# A minibinder against a halobacterial UspA domain

Our target was a UspA domain-containing protein from Halobacteria: MGTIFVAYGGPGNKNAVLEFAVEQAAASEHDLLVYHVLEDEQESSQEIREEVERVVESVDPSVTYEVQFNTRSEVSDRTNISKQKRLTSAIQESDRDYEYVVMGCVERPTIEGIVHASMTEAVLEMHSTPVMLVPV

We began with this 86-residue minibinder: MIEIEEPIPAIAPNGDELEIRARLRIDDGRAFAHLTVVTPRSVRGYRIDLGPEEELDDERLDRLRRIFRDAARAQIARFKREAAAQ

Predicted complex (target, then binder):
């Protein structure tokens, strides 16, 4: 029994990523930590919790999960760099050892750094935990 | 690309076939596993980043094999559910 860390959010269909993670957790008898960076002051943590609950119930209600968010003291710094730091800190500074990270990726025909670079590259540069990338 | 284990087949009750394989690739100094799920109606791909090539060892490969086997179980269960919903 271990924990899968789900980076829940970003461009594309975050619910497809969560559905994949719930299926993985059920198959491996792991639980989930679902982490969401609140994008502005108007975004409701309760609405996000309810959305996560709906997805888990629709896929496999037996999967145990927890939803966590960045702290409110971090909201005033809305740069992509600060969002990256919140995500990597949530993984690295946790008391838990995660089995792996699940996050979405959008493949675009660009100079690779732009599409991957923000959140995905920061997590990959940690080198501490395998990262499963789900195309969205 | 190098297969990390034999591909895993499955058959749904309606006779539809699924195959899952995982192949290791080094790209730009990093090791990735590409998981491919092939059904009669779709091909789905997922990647697992394993970090820098020089940090790839037997422990990391064993972890990959466990993730692959668990992913295969999940995809087979999904495949059977999708076939039953038809």
């Amino acid at each position: 029994m271990g924990t899968i860390f789900v980076a829940y959010g970003g461009p594309g269909n975050k619910n497809a990523v969560l559905e994949f993670a719930v299926e993985q957790a059920a198959a491996s008898e792991h639980d989930l930590l679902v982490y969401h960076v609140l994008e502005d002051e108007q975004e409701s943590s309760q609405e996000i919790r309810e959305e996560v609950e709906r997805v888990v119930e629709s896929v496999d209600p037996s999967v145990t999960y927890e939803v966590q968010f960045n702290t409110r003291s971090e909201v005033s710094d809305r740069t992509n760099i600060s969002k990256q730091k919140r995500l990597t800190s949530a993984i690295q500074e946790s008391d838990r050892d995660y089995e792996y990270v699940v996050m979405g990726c959008v493949e675009r025909p660009t100079i690779e750094g732009i599409v991957h670079a923000s959140m995905t590259e920061a997590v990959l540069e940690m080198h501490s935990t395998p990262v499963m990338l789900v195309p969205v | 690309m190098i297969e990390i284990e034999e591909p895993i087949p499955a058959i749904a009750p309606n006779g539809d076939e699924l195959e899952i394989r995982a192949r290791l690739r080094i790209d730009d100094g990093r090791a990735f596993a590409h998981l491919t799920v092939v059904t009669p109606r779709s091909v789905r791909g997922y990647r697992i980043d394993l970090g820098p090539e020089e940090e790839l060892d037997d422990e990391r490969l064993d972890r990959l094999r466990r993730i692959f086997r668990d992913a295969a179980r999940a995809q087979i269960a999904r495949f059977k559910r999708e076939a039953a919903a038809q």

At the site, the binder's fourth strand paired with the edge of a target strand running from Val131 to Pro135. The binder's helix lay alongside, reaching from the target's Tyr100 and Pro130 to a target helix carrying Phe20, Glu23 and Ala27. Every structure and binding effect I describe came from computation, not experiment.

## The paired strand and the helix face

We first tried Y46K, and predicted binding dropped sharply. The binder's Tyr46, on the fourth strand, had rested against the target's Phe20, Val134 and Pro135. With lysine, no reliable complex emerged, presumably because a flexible, charged chain was a poor replacement for a ring in that hydrophobic patch.

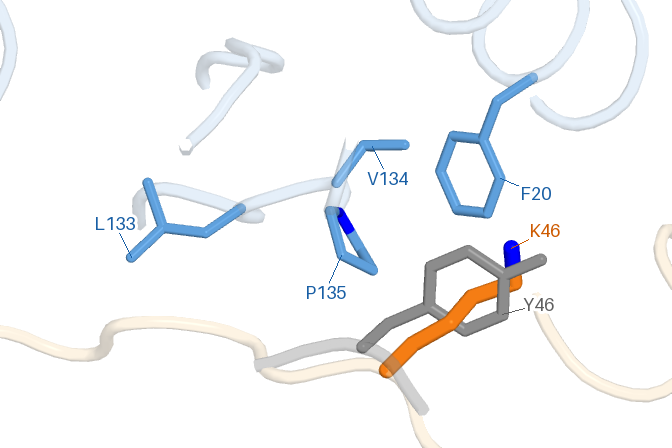
Y46K, laid onto the earlier design's pose near Phe20, Val134 and Pro135, with the old side chain gray, the new one orange and target residues blue. These views use one predicted model apiece and draw its polar contacts as dashes; the text counts only contacts that most of the models share.

The design with E55Q, R73G and A74L was predicted to bind far less avidly than the best design so far. The binder's loop residue Glu55 had grazed the target's His127. On the helix, Arg73 had hydrogen-bonded to the backbone of target Ala27, and Ala74 had fitted against Glu23 and Gln24. Glycine might have loosened the helix, or leucine crowded the target, but the pose was uncertain and the substitutions came together.

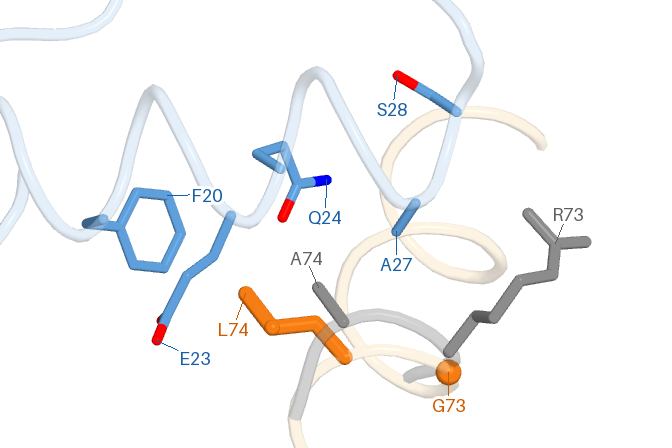
A74L and R73G beside the target's Glu23, Gln24 and Ala27.

Introducing R78Q and R81H lowered predicted binding severely. Both helix arginines had formed salt bridges with the target's Glu23, and without them the binder could not be placed with confidence. Glutamine is neutral and histidine mostly so, which suggested that this glutamate needed a positive partner.

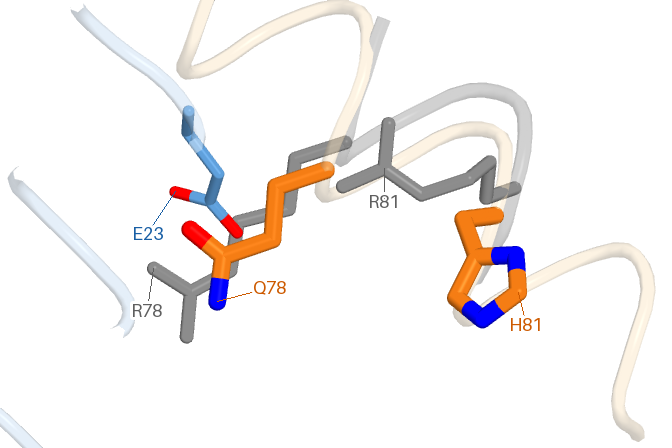
R78Q and R81H near the target's Glu23.

Next we tried Y46F, and modelled binding fell. Phenylalanine met the target's Phe20, Val134 and Pro135 just as tyrosine had, so the contacts did not explain the cost of removing the hydroxyl. The loss was smaller than with lysine, consistent with this patch preferring a ring.

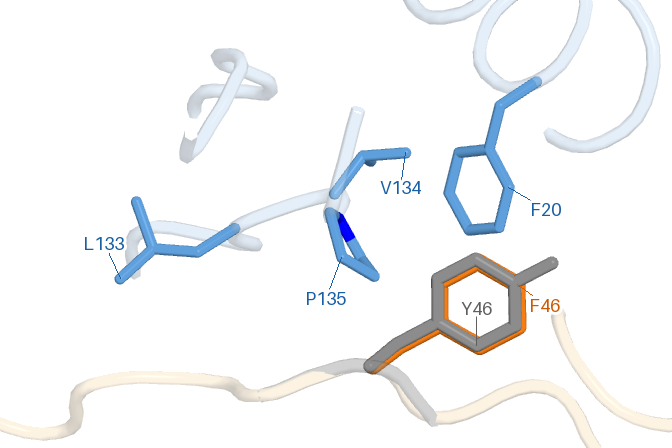
Y46F against the target's Phe20, Val134 and Pro135.

The L35W, E55T and A71Y design was expected to bind much more weakly than the best design so far. The original binder residues had made only glancing contact: Leu35, on the third strand, with target Met132, Glu55 with His127, and Ala71, on the helix, with Gln24. The added bulk may not have fitted, but without a dependable pose we could not single out a cause.

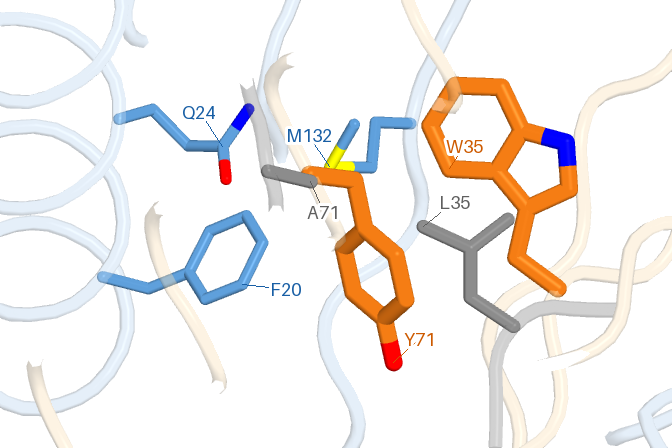
A71Y and L35W near the target's Phe20, Gln24 and Met132.

## Along the binder's helix

Introducing R73Y weakened binding in the model. Arginine had donated a hydrogen bond to the backbone of the target's Ala27, whereas tyrosine merely brushed that residue. A rigid ring was probably less able than a long, flexible donor to reach the carbonyl.

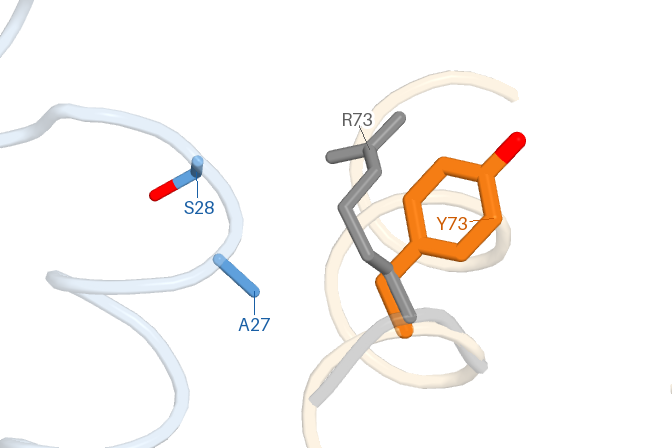
R73Y beside the target's Ala27 and Ser28.

We then tried Q75W, and computed binding declined. The binder's Gln75 had sat just within reach of the target's Phe20 and Glu23. Tryptophan gave no trustworthy arrangement of the complex, perhaps because there was too little room for it.

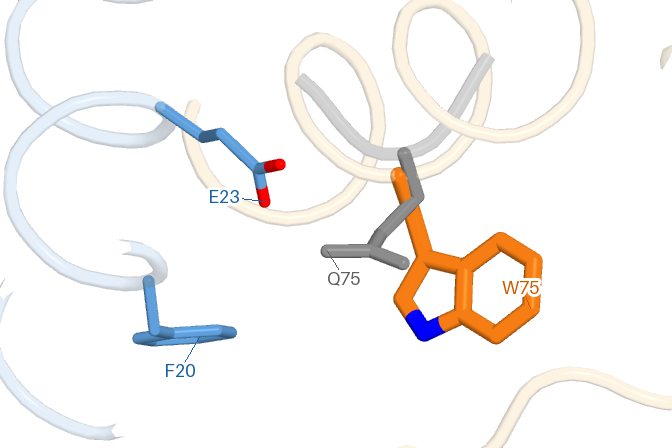
Q75W near the target's Phe20 and Glu23.

The R73W design was predicted to bind less avidly than the best design so far. Like tyrosine, tryptophan gave up the hydrogen bond to the target's Ala27 and kept only a faint contact. Aromatic surface apparently did not make up for that polar interaction.

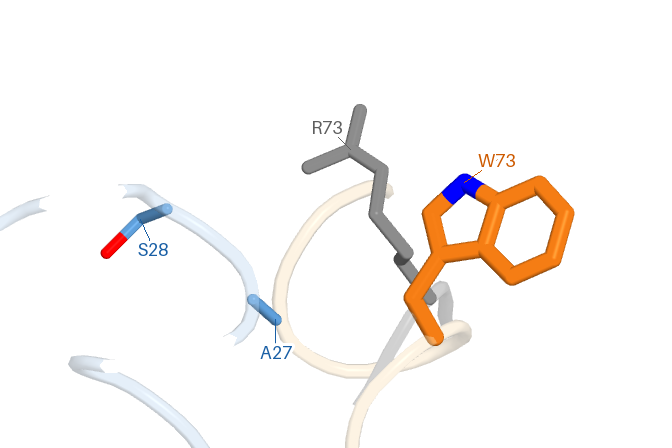
R73W beside the target's Ala27 and Ser28.

## The sheet and its neighbouring helix

Introducing Y46E, R60M and A71S cut predicted binding drastically. The binder's helix residues Arg60 and Ala71 had only skimmed the target's His127 and Gln24, respectively, while Tyr46 had covered the patch around Phe20. No convincing pose remained. After the lysine result, a charge at position 46 was the natural suspect, though it was not isolated here.

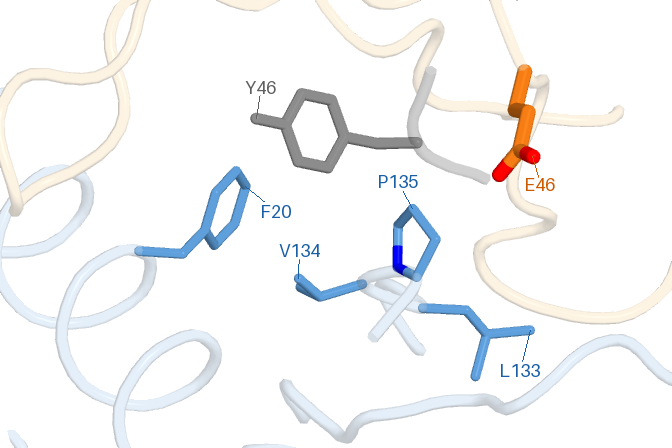
Y46E, laid onto the earlier design's pose near the target's Phe20, Val134 and Pro135.

We tried R47L, I67M and R81Y together, and modelled binding plunged. The binder's Arg47 had lain against target Leu133 and paired with its backbone, Ile67 had packed from the helix onto Tyr100 and Pro130, and Arg81 had formed a salt bridge with Glu23. With the whole site disturbed and the pose unresolved, we could not apportion the loss.

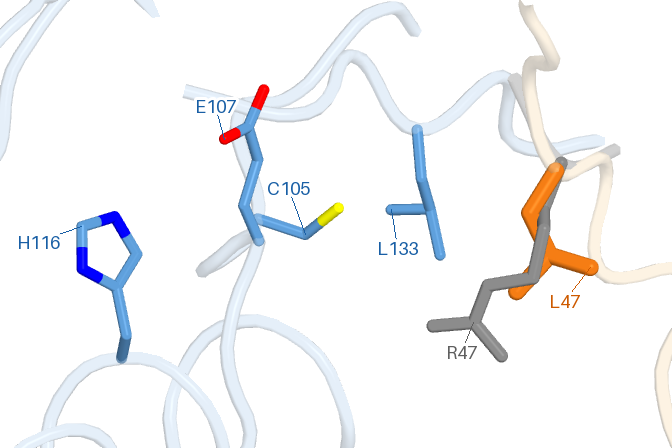
R47L near the target's Glu107, His116 and Leu133.

The design with Y46E and D70E was expected to bind far less tightly than the best design so far, and its placement was doubtful. The binder's Asp70, on the helix, had rested on target Ser28, and glutamate lengthened it while keeping the charge. Replacing the ring at position 46 seemed the harsher change, and every design with a charge there had now fared badly.

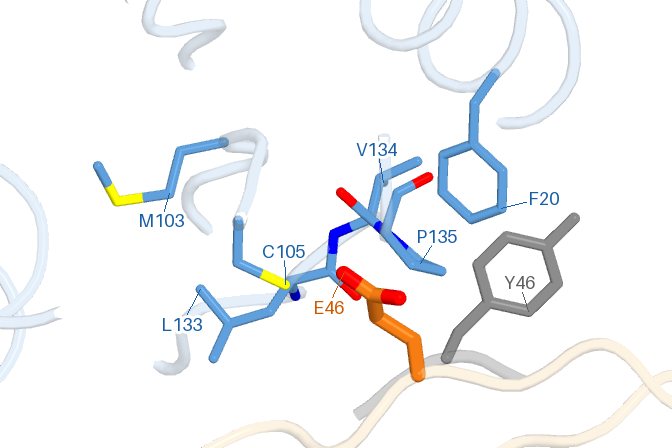
Y46E, laid onto the earlier design's pose among the target's Phe20, Met103, Val134 and Pro135.

Introducing I48A reduced predicted binding. The binder's Ile48, on the paired strand, had packed against the target's Met132. Alanine yielded no reliable pose, and I would infer that so short a side chain left a hydrophobic gap.

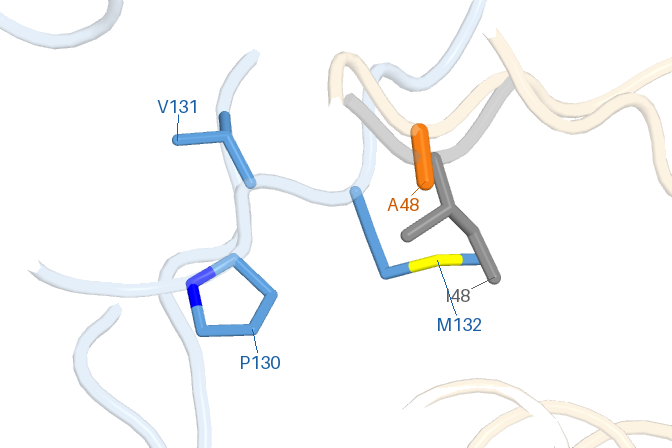
I48A near the target's Pro130, Val131 and Met132.

We tried R30L, and computed binding held about steady. From the binder's third strand, Arg30 had hydrogen-bonded to the target's His127 and the backbone of Leu124, while leucine only grazed His127. Those bonds apparently added little, perhaps because water competes well for exposed polar groups. We still carried the starting design forward.

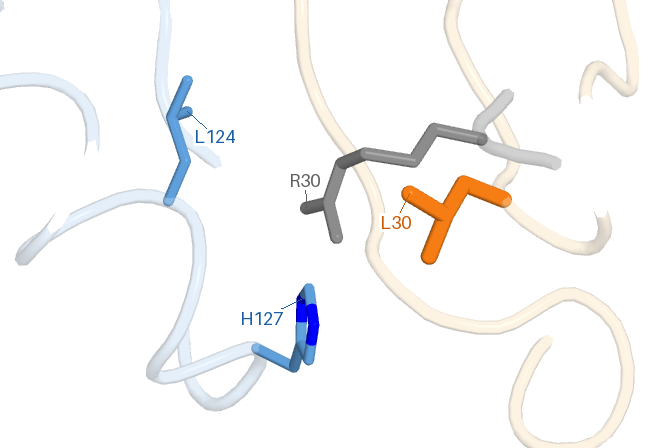
R30L beside the target's Leu124 and His127.

The L35Y, R47K and R78L design was expected to bind less avidly than the best design so far. The binder's Tyr35 stayed as marginal to target Met132 as leucine had been. Lys47 kept the backbone bond to target Leu133 but lost the packing. Leu78 scarcely reached target Glu23, and the unchanged Arg81 lost its salt bridge too. Losing that charge pairing plausibly contributed.

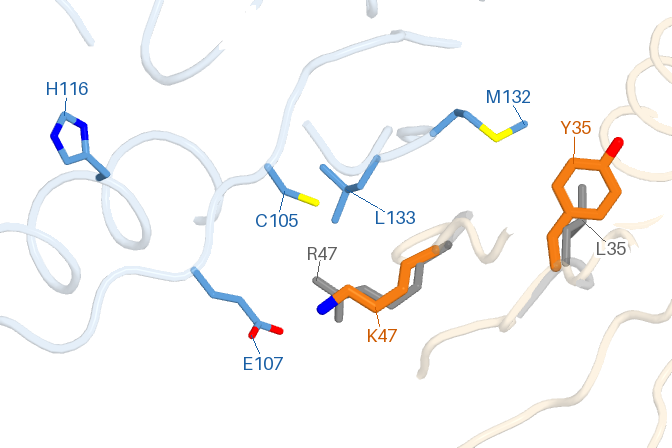
R47K and L35Y near the target's Glu107, Met132 and Leu133.

Introducing R47N lowered binding in the model. Asparagine preserved the backbone pairing with the target's Leu133 but no longer packed against it, suggesting that the side chain's own contact mattered. The binder's Arg30 also lost its bond to target His127, although R30L had suggested that bond was dispensable.

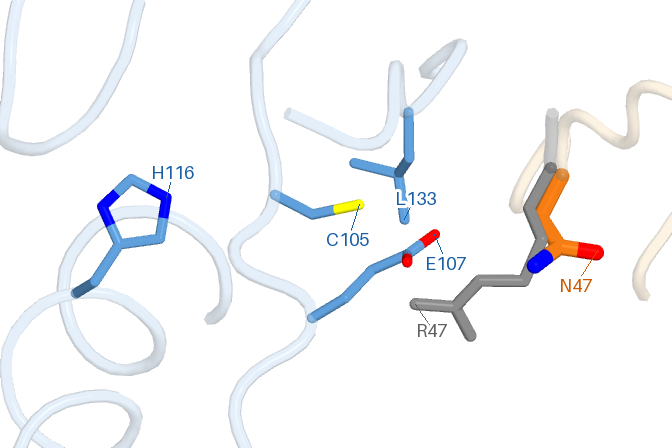
R47N near the target's Glu107, His116 and Leu133.

## The helix ends and the strand edge

We tried R63K with R73K, and predicted binding rose sharply. On the binder's helix, Arg63 had simply leaned on target Pro130. Lys63 kept that contact, packed against Glu99 and hydrogen-bonded to its backbone. Lys73 retained the bond to target Ala27 and added packing there, while the binder's Ala74 lost contact with Gln24.

Lysine's slimmer tip may have fitted these backbone carbonyls better, though neither substitution was tested alone. This became the best design so far.

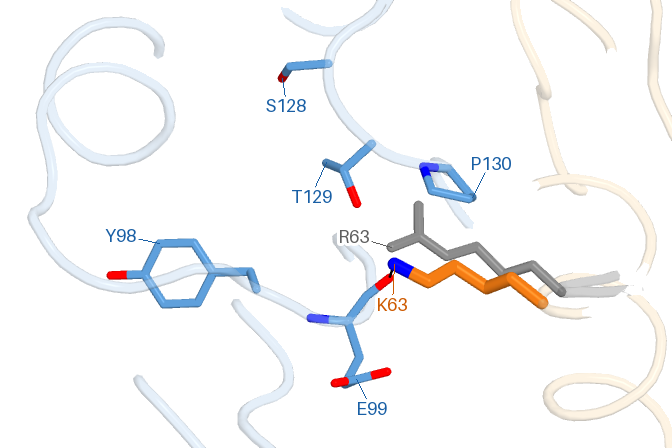
R63K near the target's Tyr98, Glu99 and Pro130.

The D49L design, built on those lysines, was predicted to bind more avidly than the best design so far. The binder's Asp49 had paired with the backbone of target Val131 and touched Leu124. Leucine kept both interactions and also packed on Val131 and Leu133, so the gain probably came from replacing a charge with a nonpolar group on a hydrophobic surface.

Elsewhere, the binder's Glu55 settled against target His127 with a hydrogen bond, Ala74 regained Gln24, and Arg30 lost its bond to Leu124. We carried D49L forward.

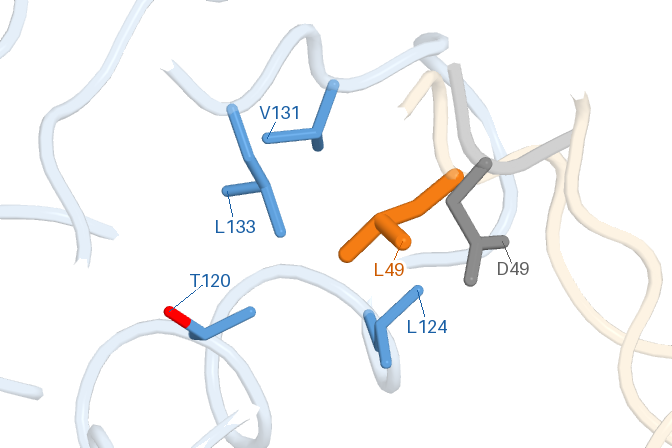
D49L among the target's Thr120, Leu124, Val131 and Leu133.

Introducing Y46F, R47H and A71F raised predicted binding, and all were kept. The binder's Phe46 held tyrosine's contacts with target Phe20, Val134 and Pro135. His47 kept arginine's backbone pairing with Leu133 and newly packed on the target's Ile111 and Ile114, while the binder's Phe32 also reached Ile111. Where Ala71 had just brushed the target's Gln24 and Met132, Phe71 packed against both and against Phe20.

The broader hydrophobic contact was a plausible cause, but no single substitution could take the credit. Remember that Y46F alone had been unfavorable in the starting design, and that tyrosine at position 71 had appeared in a much poorer combination.

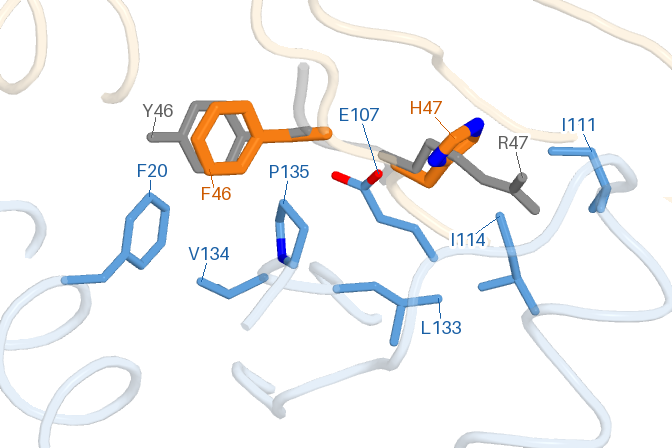
R47H and Y46F near the target's Phe20, Ile111, Ile114, Leu133 and Pro135.

## The whole interface

The best design overall carried Y46F, R47H, D49L, R63K, A71F and R73K. It had a confidently modelled interface and was predicted to bind far better than the start.

Its sequence was: MIEIEEPIPAIAPNGDELEIRARLRIDDGRAFAHLTVVTPRSVRGFHILLGPEEELDDERLDKLRRIFRDFAKAQIARFKREAAAQ

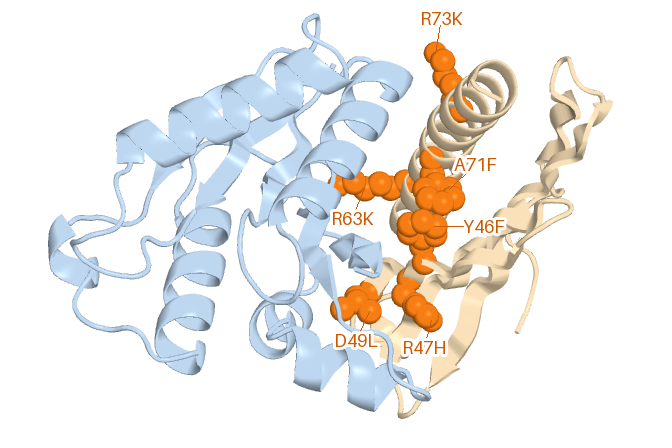
The final complex, with the target pale blue, the binder pale orange and side chains that differ from the start as orange spheres.

So what did this target want? The predictions favored a strand paired with the target's Val131 and Leu133 and lined with side chains that pack. On the binder, that meant an aromatic ring at 46, a substantial hydrophobic residue at 48, and leucine in place of aspartate at 49. Histidine at 47 and phenylalanine at 71 extended the packing, though they were supported only in combination.

Along the binder's helix, the predictions favored lysines at 63 and 73, tested as a pair, reaching target backbone carbonyls. The best design also kept Ile67 against the target's Tyr100 and Pro130, a small Ala74, and arginines at 78 and 81 facing Glu23. The hydrogen bonds from binder position 30 seemed optional.

The predictions argued against a charge at 46, asparagine at 47, alanine at 48, large rings at 73, tryptophan at 75, and removing the positive charge opposite the target's Glu23.